# Fitting a minibinder to a HigB family toxin

A surface that mixes arginines with nonpolar side chains poses a double problem: a binder must accommodate the positive charges while covering the greasy patches between them. This is the situation on our target, a HigB family toxin from a type II toxin-antitoxin system of Imperialibacter, whose sequence here may represent a single domain.

Target sequence: MRVIAKRTLKEFWSLYHDSELPLIEWHTIVSKSSWQNPNEVKEVFPSVDFVGNNRAFFNICRNKYRLVVVFRYQIQMVYIRFIGTHKDYDSISNIKEI

Starting binder: GPSAAAAGAAAFDIDDEYFDDMSEQQLEKLIRLIKKELKQLKKEAKGGNKEILEDIEFMKQLIRFLKRRLKRKKAARAQ

A model of the two together, with the target as the first chain:
């Protein structure tokens, strides 16, 4: 699947260096994949959380970082909606719920 | 309350490198598939779902990007 954008991940791990290897691994696995549905993703990433509208949450470095993506299976694309600390994500979620 | 939070941090960072491996025919096929996806998303958006509206905007930008790339490849071939 094509990941849009690896640059977003590179910019993140330039600030959060412990995320570099986990995010490179994630990007490599997803880039080589041809998943057609959420169950195929779960076979590779058992801890992935699907939250509707083809959105998926990944925990990076255990629970330090949250990666939120959208899977578009028909066009074989994955695009990154958010990468940050759990604290950063919680702040955004609270704003959206208000 | 204010503001559609611009989900702006990185959502539309599309670069030519992501499609360097694609021929004109592959780009044309991909544009047709994205247009079909966009039609389906527009039907689902009738309820005003903000996340689907963001996906629609991404699909529109992606189509514009791919059409520009296709045009450049056609121009280069016609030399």
């Amino acid at each position: 699947m094509r990941v849009i954008a690896k640059r977003t991940l590179k910019e993140f791990w330039s600030l959060y260096h412990d995320s570099e290897l986990p995010l490179i691994e994630w990007h490599t696995i997803v880039s080589k994949s041809s998943w057609q549905n959420p169950n195929e993703v779960k076979e590779v990433f058992p801890s992935v959380d699907f939250v509707g509208n083809n959105r998926a949450f990944f925990n990076i470095c255990r629970n330090k970082y949250r990666l939120v993506v959208v899977f578009r299976y028909q066009i074989q694309m994955v695009y990154i909606r958010f990468i940050g600390t759990h604290k950063d994500y919680d702040s955004i979620s609270n704003i959206k719920e208000i | 309350g204010p503001s559609a939070a611009a989900a702006g941090a990185a959502a539309f960072d599309i670069d030519d490198e992501y499609f360097d491996d694609m021929s004109e025919q592959q780009l044309e096929k991909l544009i047709r598939l994205i247009k079909k996806e966009l039609k389906q998303l527009k039907k689902e958006a009738k309820g005003g779902n903000k996340e689907i509206l963001e996906d629609i905007e991404f699909m529109k930008q992606l189509i514009r990007f791919l059409k520009r790339r296709l045009k450049r490849k056609k121009a280069a071939r016609a030399q």

The 79-residue binder meets the target with a long loop and two helices. All structures and binding outcomes below are computed predictions, not measurements. Each variant makes one substitution in the parent, the best design so far, and replaces it only if predicted to bind better.

## 1. A5->L

Binder A5 lies in the loop and has no steady contact with the target. Would you expect A5->L to help the binder engage?

Result: No, predicted engagement seems unaffected, and the parent stays. The pose shifts and the leucine grazes target L15, probably too lightly to matter.

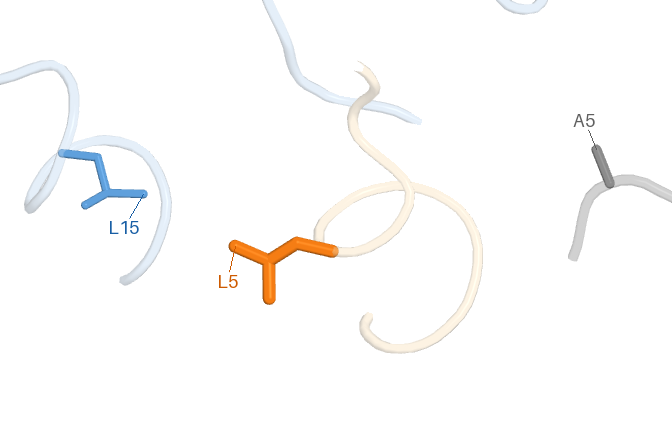
A5->L near target L15, with the old binder laid onto the new pose, the old side chain gray, the new one orange and target residues blue. Here and below, any dashes link polar atoms that lie close in one sampled model; only those that persist from model to model count as bonds in the text.

## 2. F58->M

Binder F58, in helix 2, packs against target I4 and Y79. Could F58->M give a tighter hold?

Result: No, the modelled hold is looser. Methionine touches target Y79 and R81 but misses I4. Binder D55 also loses its bonds to target R55 and Y79, and binder E51 its backbone hydrogen bond to R55. A flexible chain seems a poor replacement for a broad ring here.

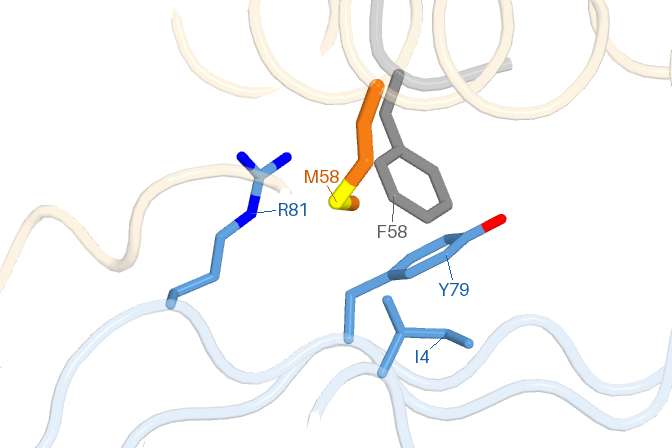
F58->M with target I4, Y79 and R81.

## 3. S3->A

Binder S3, near the start of the loop, makes no lasting target contact. Does the S3->A variant show enhanced affinity over the parent?

Result: No, predicted affinity is comparable. Alanine only brushes target I83, and the missing hydroxyl had no steady target partner to lose.

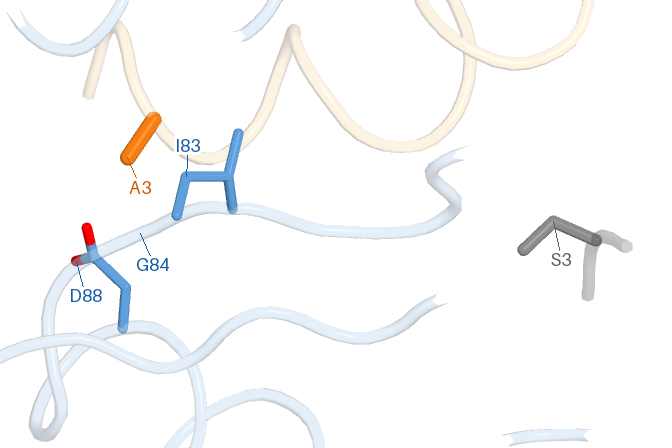
S3->A near target I83, G84 and D88, with the old binder laid onto the new pose.

## 4. A7->K

Binder A7 is another loop residue without a consistent target partner. What happens to binding in the A7->K variant?

Result: Predicted binding stays put. Lysine finds no steady partner either, so its charge presumably contributes little.

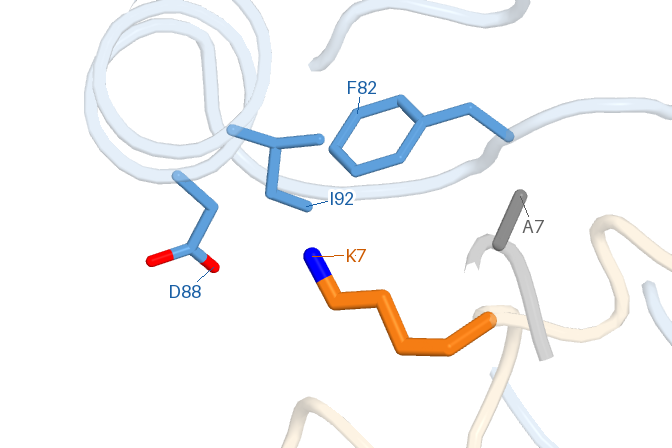
A7->K near target F82, D88 and I92, with the old binder laid onto the new pose.

## 5. I52->M

Binder I52, in helix 2, rests against target N53. Should we expect I52->M to boost binding?

Result: No, expect a decline. Methionine loses the contact and the pose shifts, parting binder M59 from target Y79, although binder F19 gains target I4. The stiffer, branched isoleucine may help seat this end of the helix.

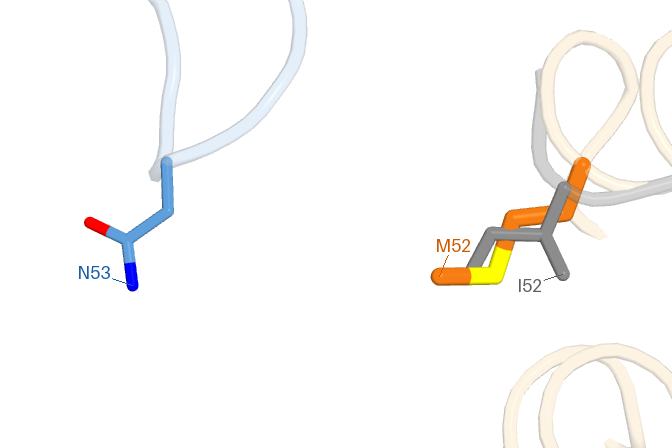
I52->M with target N53.

## 6. L62->I

Binder L62, farther along helix 2, packs against target M77. Would you expect L62->I to help engagement?

Result: No, it is predicted to hinder engagement. Isoleucine still reaches target M77, but the pose moves. Binder Y18 leaves target A5, binder M59 leaves target Y79, and binder E51 loses its backbone bond to target R55. Branching closer to the backbone may disturb the helix or its fit, even at equal size.

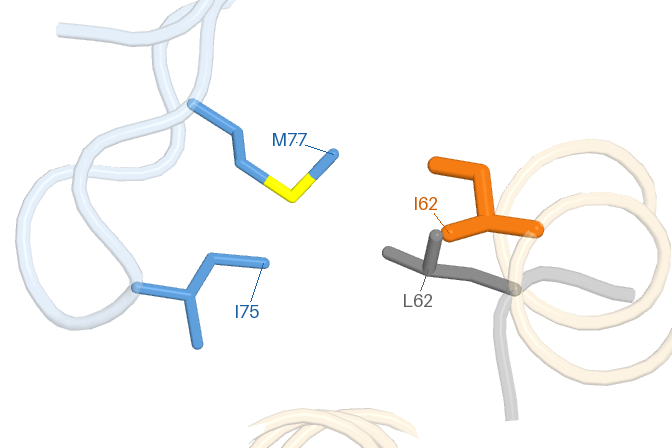
L62->I with target I75 and M77.

## 7. E51->L

Binder E51, in helix 2, hydrogen-bonds to target N53. It also meets target R55 through packing, a salt bridge and a backbone hydrogen bond. Could E51->L tighten the hold?

Result: No, the predicted hold stays similar. Leucine keeps the packing and backbone bond with target R55 but gives up the side-chain polar contacts. Those contacts apparently offer little net benefit, perhaps because glutamate must shed water to make them.

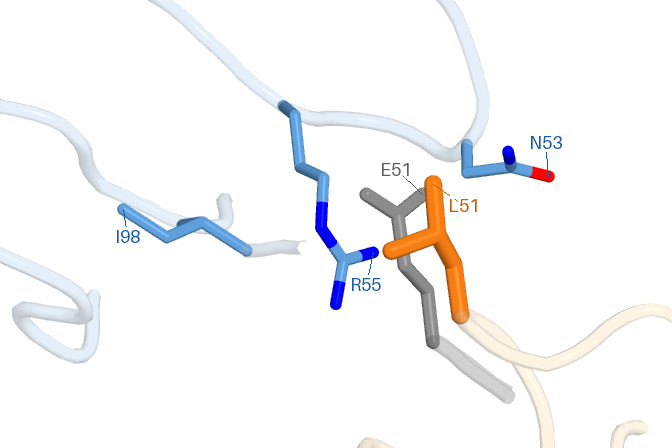
E51->L with target N53, R55 and I98.

## 8. M59->F

Binder M59, in helix 2, lies against target I75 and Y79. Does the M59->F variant show enhanced affinity?

Result: No, computed affinity is diminished. Phenylalanine keeps those partners and adds target R72, while binder Y18 and F19 gain contacts with target R7 and I4, respectively. However, binder F19 and L30 both lose target M77. The rigid ring may displace its neighbors where methionine can bend to fit.

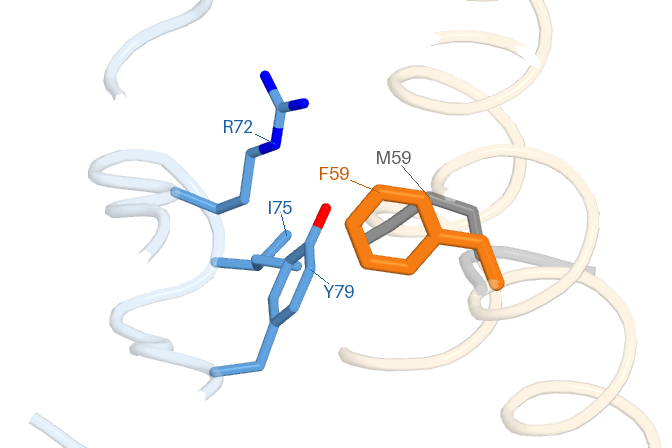
M59->F with target R72, I75 and Y79.

## 9. F58->L

The parent still has F58 in helix 2, touching target I4 and Y79. What happens to binding with F58->L?

Result: It likely goes down, by the prediction. Leucine retains target Y79 but, like methionine, misses I4. Being hydrophobic seems insufficient without the reach to span both.

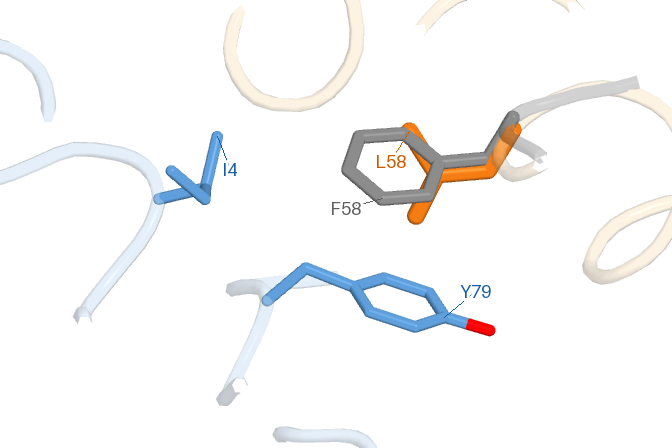
F58->L with target I4 and Y79.

## 10. D55->E

Binder D55, in helix 2, forms salt bridges with target R55 and R72 and a hydrogen bond with target Y79. Should we expect D55->E to boost binding?

Result: No, a decline is predicted. The variant has no reliable modelled pose, so its contacts cannot be read. Since the charge is unchanged, the extra methylene plausibly carries the carboxylate past the spot where its partners converge.

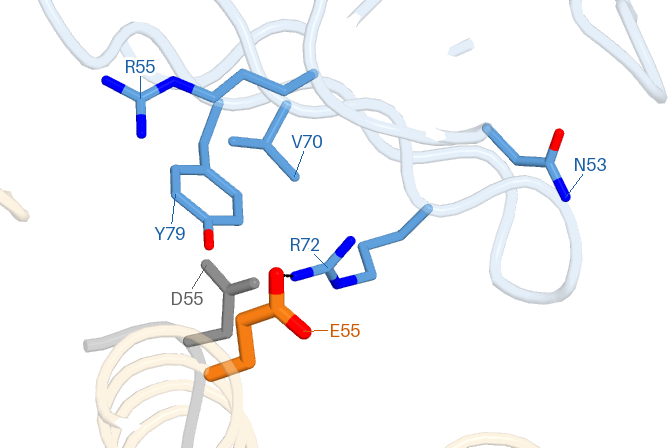
D55->E with target N53, R55, V70, R72 and Y79.

## 11. L41->F

Binder L41, in helix 1, packs against target R72. Would you expect L41->F to help engagement?

Result: No, it should hinder engagement severely, and the prediction settles on no trustworthy pose. Aromatic rings can stack on arginine, but this one may lack room beside target R72, which also pairs with binder E37 and D55.

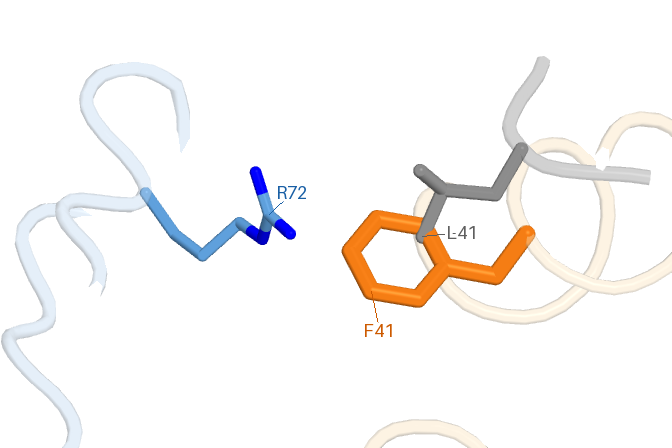
L41->F with target R72.

## 12. F19->S

Binder F19, in the loop, lies against target R2 and M77. Could F19->S give a tighter hold?

Result: No, the predicted hold is far looser, and the binder cannot be placed with confidence. Small, polar serine cannot cover what the ring covers, so the loop probably loses an anchor.

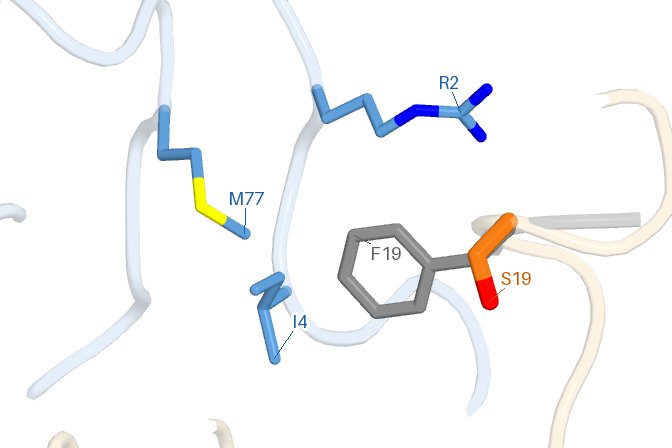
F19->S with target R2, I4 and M77.

## 13. I14->F

Binder I14, in the loop, only skims target I4. Does the I14->F variant show enhanced affinity?

Result: Yes, predicted affinity is enhanced, and this variant becomes the parent. Phenylalanine packs properly against target I4, apparently filling space that isoleucine leaves open. The gain comes despite binder L30 losing target M77 and binder M59 losing target Y79.

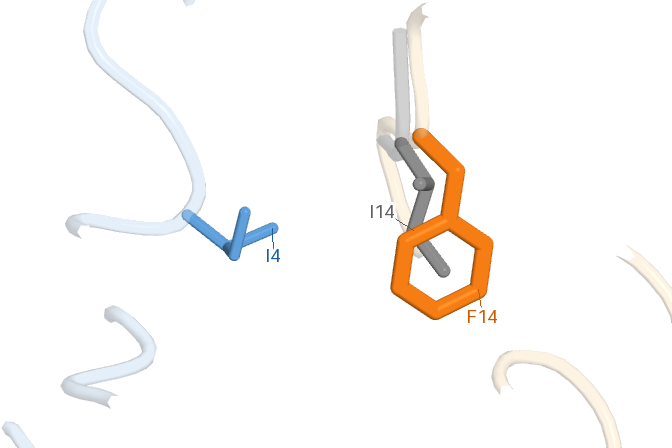
I14->F with target I4.

## 14. E51->Q

Binder E51 still hydrogen-bonds to target N53 and holds target R55 by packing, salt bridge and backbone bond. What happens to binding with E51->Q?

Result: Predicted binding goes up, and Q51 joins F14 in the parent. Glutamine keeps all but the salt bridge, packs against the target's C-terminal K96, E97 and I98, and hydrogen-bonds to the K96 backbone. Unlike glutamate or leucine, it can donate side-chain hydrogen bonds, which likely suits this tail.

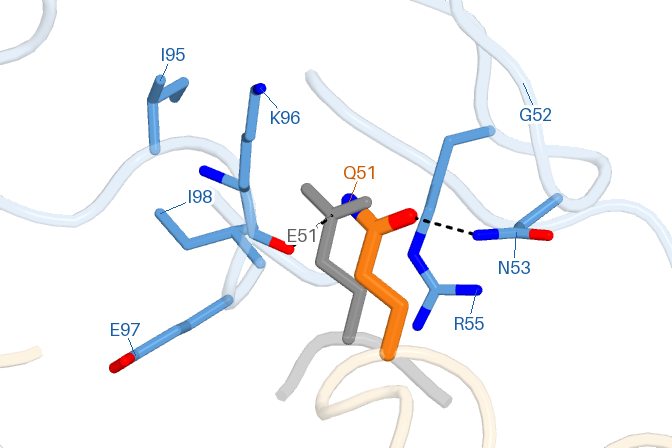
E51->Q with target N53, R55 and the tail from I95 to I98.

## 15. Y18->D

Binder Y18, in the loop, packs against target I4 and A5 and makes backbone-involving hydrogen bonds with target R2 and R7. Should we expect Y18->D to boost binding?

Result: Yes, a boost is predicted, and D18 is carried forward. Aspartate keeps target R2 and A5, gives up I4, and bonds to the backbone of target K6 instead of R7. Binder F14 gains a backbone bond to target R7, and binder D13 a hydrogen bond to target T8.

A small acid may let the loop settle along this positively charged stretch. That seems to outweigh binder D13 approaching the like-charged target E11 and binder I34 leaving target I75.

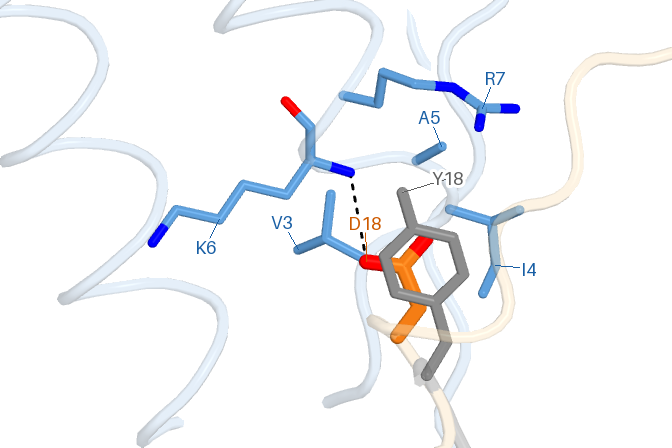
Y18->D with target V3, I4, A5, K6 and R7.

## 16. Q51->R

In the current parent, binder Q51 contacts target N53, R55 and E97 and hydrogen-bonds to the backbones of target K96 and I98. Would you expect Q51->R to help engagement?

Result: No, modelled engagement seems unaffected, so glutamine stays. Arginine, also a donor, bonds to the backbones of target V51 and I98. It brings positive charge close to target R55, however, and binder F19 loses target M77. Gains and costs may cancel.

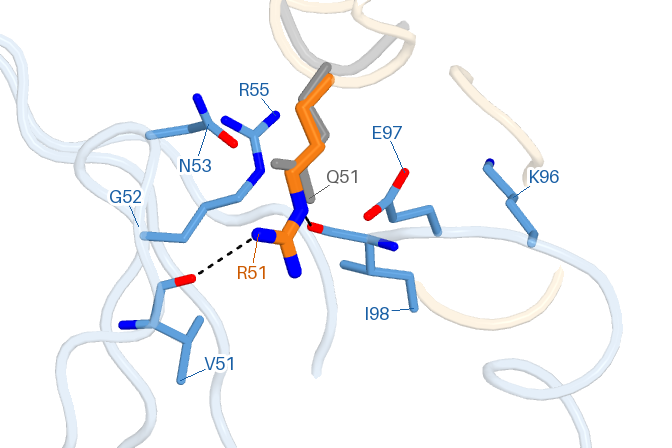
Q51->R with target V51, N53, R55, K96, E97 and I98.

## 17. A4->I

Binder A4, early in the loop, has no steady target contact. Could A4->I give a tighter hold?

Result: No, the computed hold stays similar. Isoleucine does pack against target F82, but the contacts do not explain why this brings no benefit.

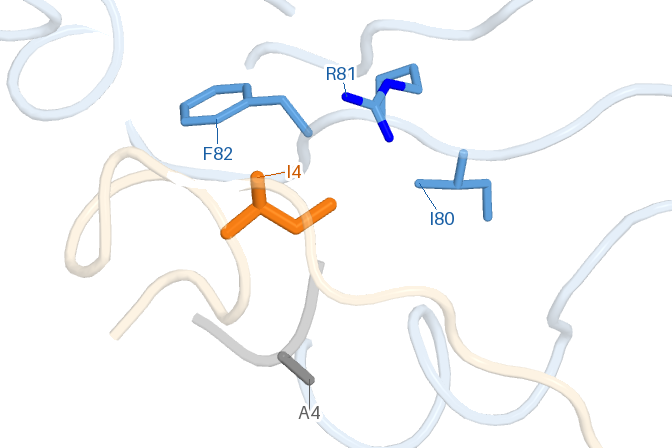
A4->I near target I80, R81 and F82, with the old binder laid onto the new pose.

## 18. K50->R

Binder K50, in helix 2, packs against target E97 and forms a salt bridge with it. Does the K50->R variant show enhanced affinity?

Result: No, predicted affinity is comparable. Arginine loses target E97 and just grazes target K96, suggesting that the bridge is dispensable. Elsewhere, binder D13 loses both its bond to target T8 and its unfavorable closeness to target E11.

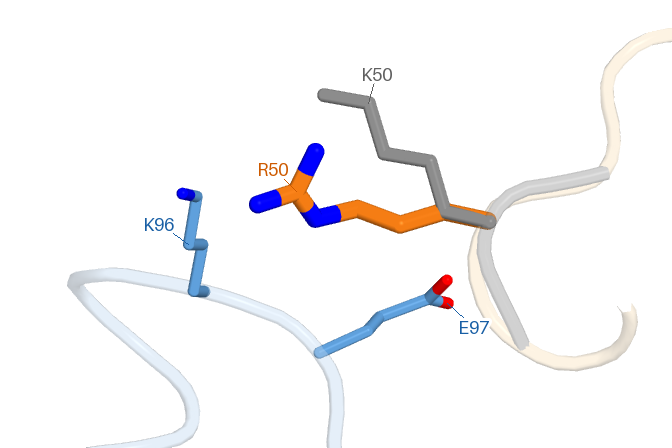
K50->R with target K96 and E97.

## 19. F58->H

Binder F58 continues to span target I4 and Y79 from helix 2. What happens to binding with F58->H?

Result: Predicted binding goes down. Histidine packs against target Y79 and R81 and hydrogen-bonds to R81, but it too misses I4. Target R81 trades its salt bridge with binder E54 for one with binder D55, which loses its bond to target Y79. Binder M59 leaves target I75.

New packing by binder D18 and L62 does not make up the difference. The smaller, polar ring apparently cannot replace phenylalanine's broad nonpolar face.

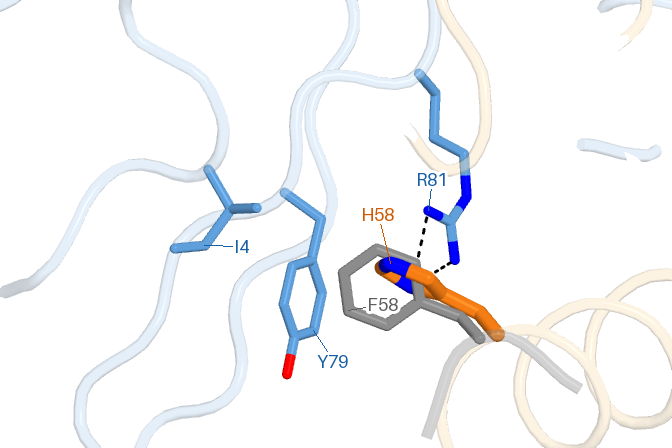
F58->H with target I4, Y79 and R81.

## What this target wants from a binder

The best design carries I14->F, E51->Q and Y18->D. It is predicted to bind far better than the starting binder, and its modelled interface is a confident one.

Final binder: GPSAAAAGAAAFDFDDEDFDDMSEQQLEKLIRLIKKELKQLKKEAKGGNKQILEDIEFMKQLIRFLKRRLKRKKAARAQ

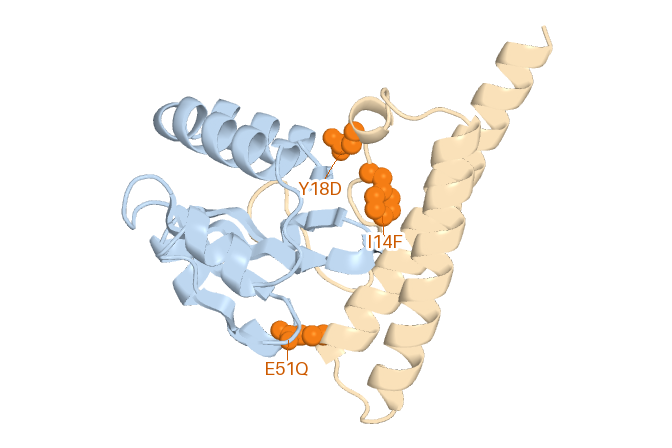
The whole final complex, with the target pale blue, the binder pale orange and the side chains that differ from the start as orange spheres.

The predictions favor well-fitted nonpolar cover over target I4, I75, M77 and Y79. Binder F14, F19 and F58 all converge on target I4, and every tested replacement at position 58 loses that contact and fares worse. Beside these rings, the models prefer flexible methionine at binder position 59 and leucine at 62 and 41. Isoleucine also outperforms methionine at 52 in the starting design.

Around this patch, the predictions favor carefully placed polar groups. Short, acidic binder D55 links target R55, R72 and Y79, while binder D18 follows the backbone near target K6. Other binder acids pair with target R2, R7, K10, R72 and R81, though those pairings are not tested individually. Binder position 51 does best with a hydrogen-bond donor that reaches the target's tail, either glutamine or, about equally, arginine.

The predictions argue against shrinking the rings at binder positions 19 and 58, putting phenylalanine at 41 or 59, moving the branch at 62, or lengthening the acid at 55. The substitutions tried at binder positions 3, 4, 5, 7 and 50 make little predicted difference, so effort is better spent on fit around the nonpolar patch and the polar groups bordering it.